# Mutating a minibinder against an Actinomyces bifunctional nuclease family protein

The target was a bifunctional nuclease family protein from Actinomyces, or possibly one domain of it.

Target sequence: MHGMSLMGVRASQEGGGLVAILVEEDGPRMVAVPVSARDALTLSSGEGTASSTWSALLTSTLHAVGAQLRGLVLDVDADGALSTGVRVVAADGGEHLVPCCPAEALILAYERRARLRASSALLRLRAVDLTGETVQEQVARLRSALDAGPGGLGP

Starting binder: NDDDDEERRKRMKRYIAKAYMSMAKYMKENGIDPSELEKAYIDAQNGDEDDEKEFIIIFVDLLFQIASQ

Here is the predicted structure of the unmutated complex.
């Protein structure tokens, strides 16, 4: 697993959408995650406090049952699409990975200061290497990653 | 620990230098003004983690602009 930092949200100039930018903390790779305008506003608020009621409710519920939010995991599913999950440690020390949509993972990472990590498989399939390739190769990978990931709201 | 943090920072400085050299070459070859990226690069090499993040933001913005052409 590789540590990731949310760097911000950007508009896709030609794609008509918005993407969250995740950069590898100890390495030179980035991943673009499509997000809705509503979620982009949450991720760009700049207040640093929770602006969504569902993340606060989730945290309060976990606390009430003695569980803790351990972190967020980004991975790929069998079809190569981005998959995300919430890592929870139960009161008995049991660990659980609860599937969620990418926007939920990013909002939790942003609002709850939760650790965000990516699998090696995700980085191999979807990341752009900012140092090891020419700009043309980086652009080609970025275009391919954006085309391959439906990563939107909805089914 | 402090030694791991210092080694990590040195490694990040090298990554930024490699990324800058590659993009600056591309920009010169394509007639794109590199001044904003160059300023961010200098700040990142002389600065802290915040300056490094600013360089990465500017670099990624350039990649999105190029990819959108």
């Amino acid at each position: 697993m590789h540590g990731m930092s949310l760097m911000g949200v950007r508009a896709s100039q030609e794609g008509g959408g918005l993407v969250a930018i995740l950069v590898e903390e100890d390495g030179p790779r980035m991943v673009a995650v499509p997000v809705s305008a509503r979620d982009a506003l949450t991720l760009s608020s700049g207040e640093g406090t929770a602006s969504s009621t569902w993340s606060a409710l989730l945290t309060s519920t976990l606390h009430a049952v003695g569980a803790q939010l351990r972190g967020l995991v980004l991975d790929v599913d069998a079809d190569g699409a981005l998959s995300t999950g919430v890592r929870v440690v139960a009161a008995d020390g049991g660990e659980h990975l609860v599937p969620c949509c990418p926007a939920e993972a990013l909002i939790l990472a942003y609002e709850r200061r939760a650790r965000l990590r990516a699998s090696s498989a995700l980085l191999r399939l979807r990341a752009v290497d900012l140092t090891g390739e020419t700009v043309q190769e980086q652009v080609a990978r970025l275009r391919s990653a954006l085309d391959a990931g439906p990563g939107g709201l909805g089914p | 620990n402090d030694d791991d943090d210092e080694e990590r920072r040195k490694r990040m400085k090298r990554y930024i230098a490699k990324a800058y050299m590659s993009m600056a070459k591309y920009m010169k070859e394509n007639g794109i003004d590199p001044s904003e990226l160059e300023k961010a690069y200098i700040d990142a090499q002389n600065g802290d983690e915040d300056d490094e993040k600013e360089f990465i933001i500017i670099f990624v913005d350039l990649l999105f602009q190029i990819a959108s052409q």

Nothing here was measured, and every structure and outcome is a computed prediction.

## The target's strands and the contacts around them

The first step was V60→F in binder helix 3, where the valine rested on target I21. It was predicted to be tolerated, without benefit, so the starting design remained the template, the best design so far on which each step was built. The phenylalanine also reached target V19, M30, A32 and L142. This hydrophobic patch apparently had room for a ring, but filling it brought no clear gain.

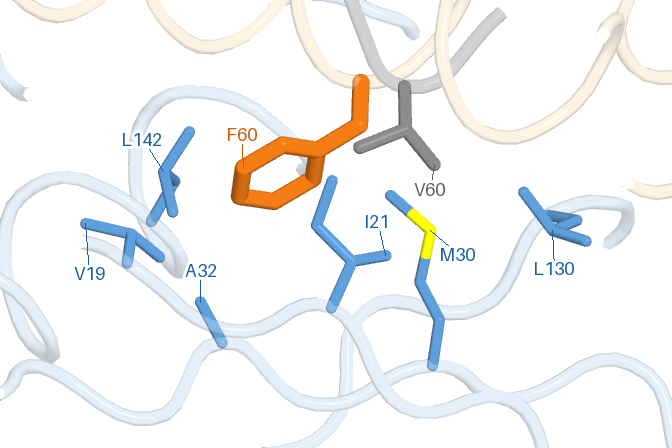
V60→F among target V19, I21, M30, A32 and L142, with the old side chain gray, the new one orange and target residues blue. Each close-up shows one of several predicted models, with close polar atoms joined by dashes; some don't hold up in repeat predictions, and the text doesn't count them.

In binder helix 1, Y26→M replaced a tyrosine lying against V135 and Q136 of the target's helix. The mutant was predicted to bind worse and was dropped. Methionine kept target V135 but lost Q136, suggesting that the broad ring covered this surface better than a narrow, flexible chain.

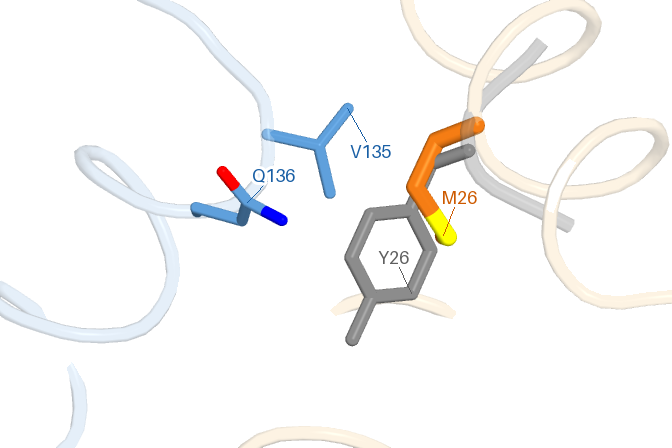
Y26→M beside target V135 and Q136.

Y15→Q removed another helix 1 tyrosine, which sat on target loop residues G27 and P28. Predicted binding hardly moved, and the template stayed. Glutamine still touched target P28, so the ring's contact with G27 seemed dispensable.

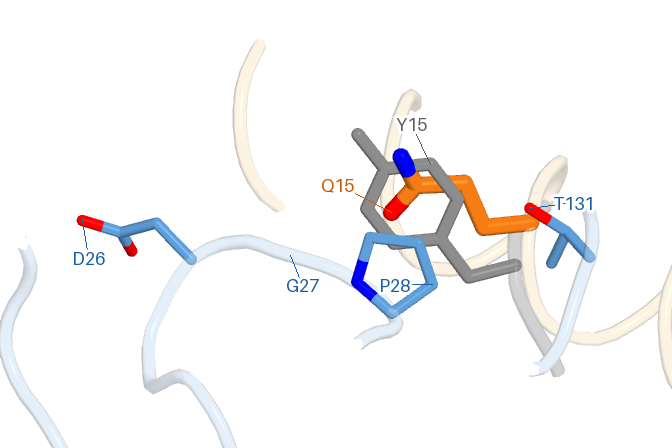
Y15→Q near target D26, G27, P28 and T131.

## The hydrophobic patch and the target's helix

Next came F64→Y in binder helix 3. The phenylalanine lay between V19 and I21 of the target's strands and L142 and L146 of its helix. The mutation was predicted to be severely damaging and was discarded. Tyrosine retained most of those neighbours, but lost target I21 and met R10. The likely cost was placing a hydroxyl among nonpolar side chains, where it would shed water without finding a hydrogen-bond partner.

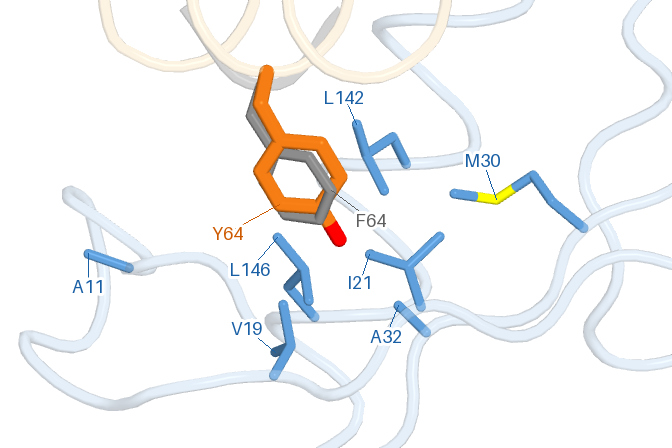
F64→Y among target V19, I21, M30, A32, L142 and L146.

A67→Y enlarged a binder alanine that touched target L142 and made a backbone hydrogen bond to target R143. This design was predicted to bind about as well as the template and did not replace it. The tyrosine added packing against target S12, V139 and R143, while binder I66 lost its own backbone bond to R143. Gain and loss may have cancelled.

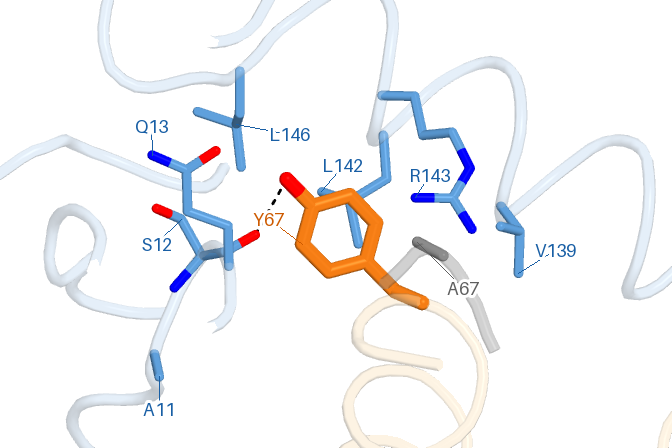
A67→Y with target S12, V139, L142 and R143.

With F64→L, leucine replaced the ring that contacted target V19, I21, L142 and L146. The change was predicted to be neutral, and the template kept its phenylalanine. Leucine held on to target V19 and L142 and traded the others for R10 and S12. Set beside the tyrosine result, this suggested that nonpolar character mattered more here than aromaticity.

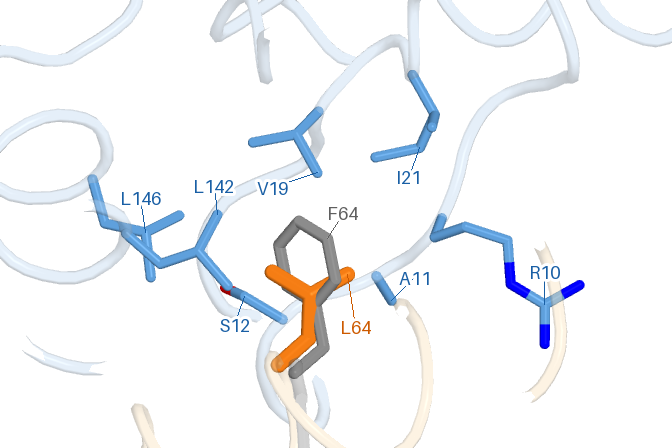
F64→L with target R10, S12, V19, I21, L142 and L146.

Back in binder helix 1, M23→W altered a methionine that leaned on target V135. Binding was predicted to be worse, so methionine stayed. Tryptophan preserved that contact and even added a hydrogen bond to target Q138, although binder S68 lost touch with target Q13. The local contacts did not explain the decline.

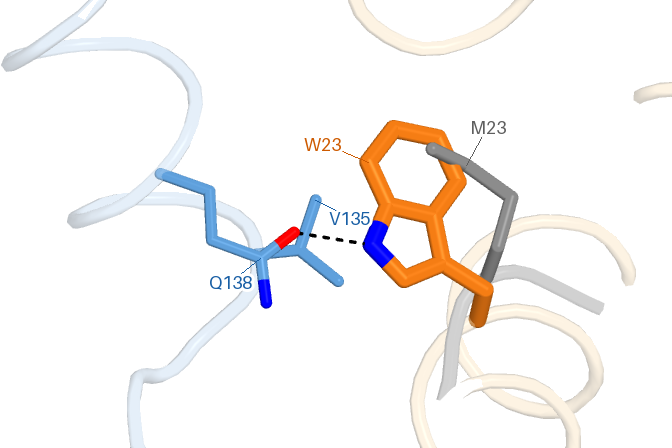
M23→W beside target V135 and Q138.

## Binder helices 1 and 3 together

One step combined Y26→R, F64→Y and A67→L. In the template, binder Y26 covered target V135 and Q136, F64 occupied the hydrophobic patch, and A67 met target L142 and R143. The combination was predicted to bind far worse and was abandoned. The binder could not be placed reliably, so there were no new contacts to interpret. F64→Y had been very costly alone and could have been sufficient, though the other mutations may have contributed.

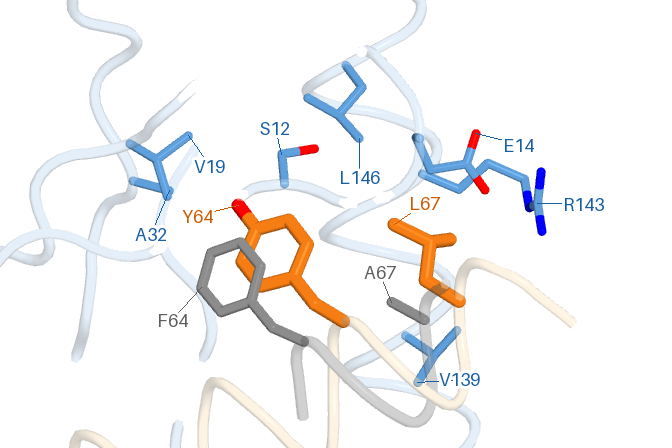
F64→Y and A67→L with target V19, A32, V139, R143 and L146.

K18→H, M23→L and S68→D changed binder residues touching target T131, V135 and Q13, respectively. Together they were predicted to be damaging, and none was kept. Each retained its partner, and binder D68 added a hydrogen bond to the backbone of target E14, while binder I66 lost its backbone bond to target R143. Losing the methionine again, or bringing a carboxylate near the acidic E14, might have hurt, but the effects could not be separated.

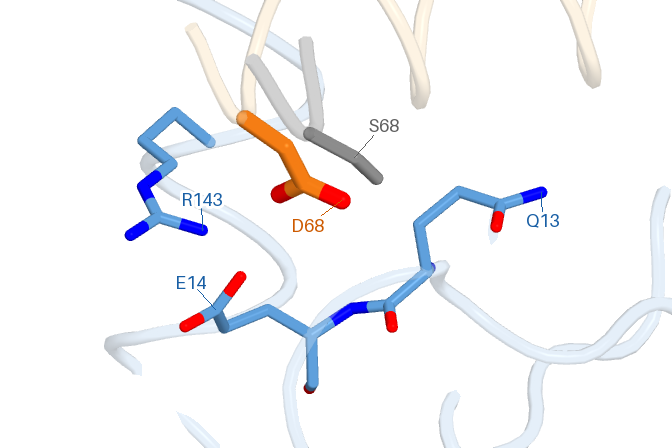
S68→D near target Q13, E14 and R143.

## Around target M7 and along the target's helix

I57→L moved the branch point of a helix 3 side chain whose only partner was target M7. This mutant was predicted to bind better and became the template. Leucine spread across target M7, G8, R10 and I21, probably because branching farther from the backbone fitted the strand surface more closely. Elsewhere, binder R11 gained a salt bridge to target D26 and binder F59 reached target Q138, while binder I56 left target V23 and binder I66 lost its bond to target R143.

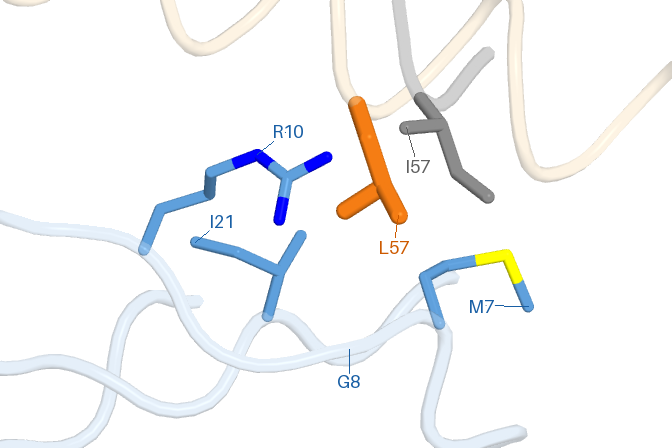
I57→L against target M7, G8, R10 and I21.

On the template carrying L57, A67→L replaced an alanine whose contact was now just the backbone hydrogen bond to target R143. It was predicted to be tolerated but no better, and was not adopted. Leucine kept the bond and added packing on target V139 and R143. As with tyrosine, extra bulk made little difference, perhaps because the useful interaction came from the backbone.

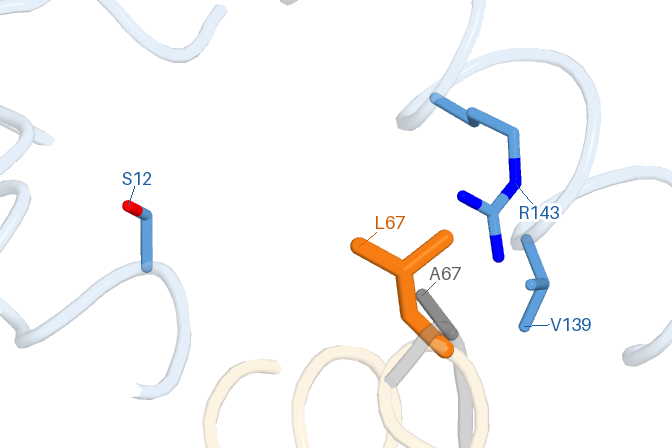
A67→L near target S12, V139 and R143.

R11→Q, Y26→N and K53→L were then made together. Binder R11 had paired with target D26, Y26 had covered target V135 and Q136, and K53 had lain on target M7. Predicted binding fell sharply, and the template stood. Binder Q11 had no stable partner, N26 reached only target V135, and L53 stayed on target M7. Binder I56 and L57 both lost M7, and L57 also lost target G8. Several parts of the interface seemed to weaken at once, so no single mutation could be blamed, although the loss at position 26 echoed Y26→M.

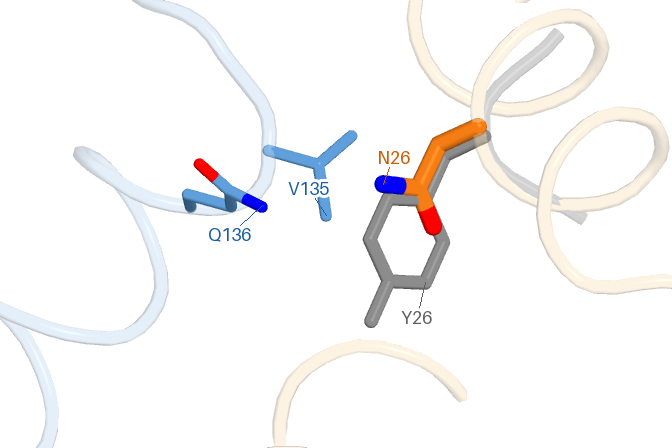
Y26→N beside target V135 and Q136.

K53→R preserved the positive charge of the binder residue resting on target M7. No real change in binding was predicted, and the template kept lysine. Arginine made the same contact, presumably because either long side chain could lie along the methionine.

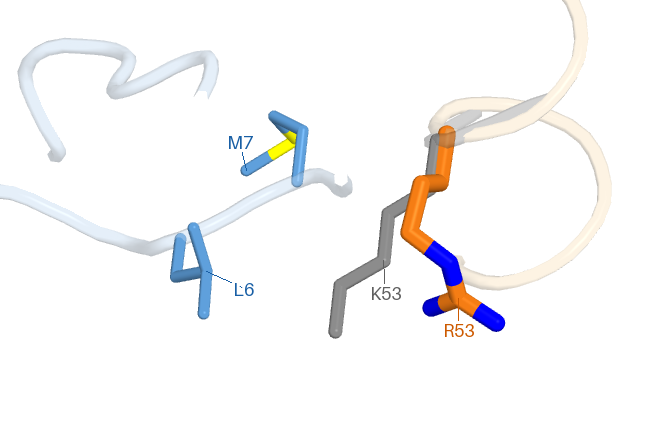
K53→R next to target L6 and M7.

S68→A removed the hydroxyl from a binder serine that had no persistent target contact in this template. The mutant was predicted to bind much as before and was set aside. Alanine only grazed target R143, consistent with a peripheral position that contributed little.

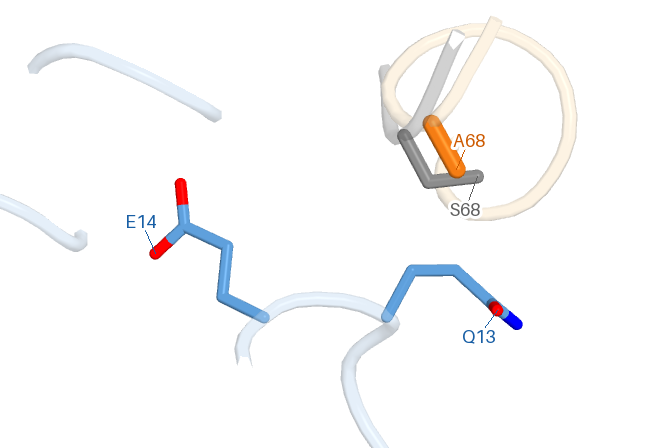
S68→A near target Q13 and E14.

F64→R, I66→M and A67→Y all fell in binder helix 3. F64 had contacted target S12, V19, I21, L142 and L146, I66 had touched target V139, and A67 had bonded to target R143. The set was predicted to bind worse and was rejected. Binder M66 and Y67 kept those partners, but R64 gave up the hydrophobic packing for a hydrogen bond to the backbone of target A11. A charge at this nonpolar site was the likeliest cause, though it was not tested alone.

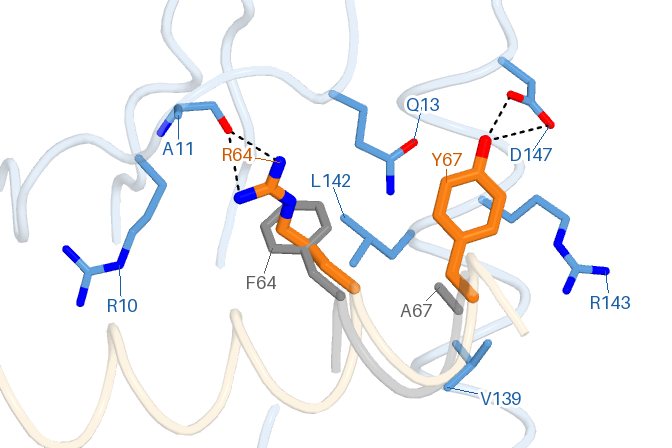
F64→R and A67→Y with target R10, A11, V139, L142 and R143.

## The target's acidic loop

M12→W was combined with K53→R and I56→V. Binder M12 had only brushed target E24, E25 and G27, while K53 and I56 both lay on target M7. The step was predicted to be advantageous, and all three mutations entered the template. Binder W12 settled against target V23 and G27 and hydrogen-bonded to the backbone of E25. Binder R53 stayed on target M7, V56 touched target L130 instead, and binder Y15 gained a hydrogen bond to the backbone of target D26.

Tryptophan offers both a broad face and a hydrogen-bond donor, which plausibly suited this junction of strand and loop. K53→R had been neutral alone, but the contributions of W12 and V56 could not be told apart.

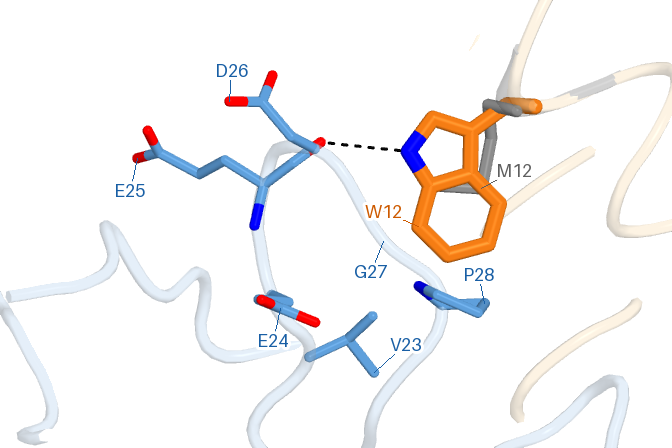
M12→W beside target V23, E24, E25, D26, G27 and P28.

## The interface as a whole

The best design carried M12→W, K53→R, I56→V and I57→L. It was predicted to bind far better than the start, with a confidently modelled interface.

Final binder: NDDDDEERRKRWKRYIAKAYMSMAKYMKENGIDPSELEKAYIDAQNGDEDDEREFVLIFVDLLFQIASQ

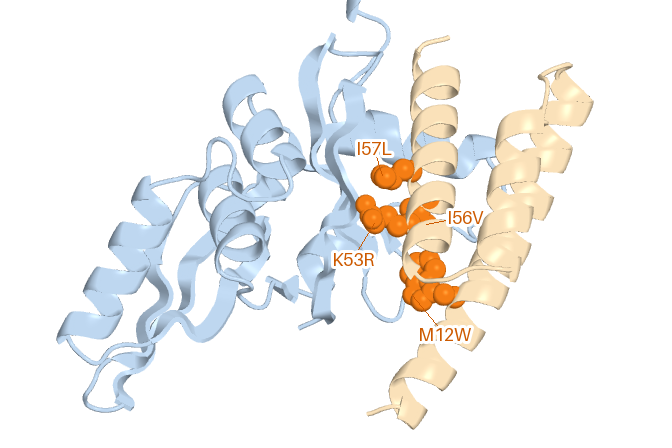
The final complex, with the target pale blue, the binder pale orange and side chains that differ from the start as orange spheres.

The predictions favored a largely nonpolar face on binder helix 3, laid across target M7, V19, I21, L142 and L146. Leucine was preferred to isoleucine at binder position 57. Position 64 suited phenylalanine or leucine, whereas tyrosine, and probably arginine, were residues to avoid. Extra bulk at 60 or 67 earned nothing. Binder D61 paired with target R10 in the best design, but its importance was untested.

On binder helix 1, the predictions favored keeping Y26 and M23 against the target's helix around V135, since every design that replaced either fared worse, while position 15 accepted glutamine. At the target's acidic loop, the favored design used binder W12, introduced alongside V56 and R53, with binder R8 and R11 forming salt bridges to target D26. Added contacts alone were a poor guide to predicted binding, and the shape and polarity of each side chain appeared to matter more.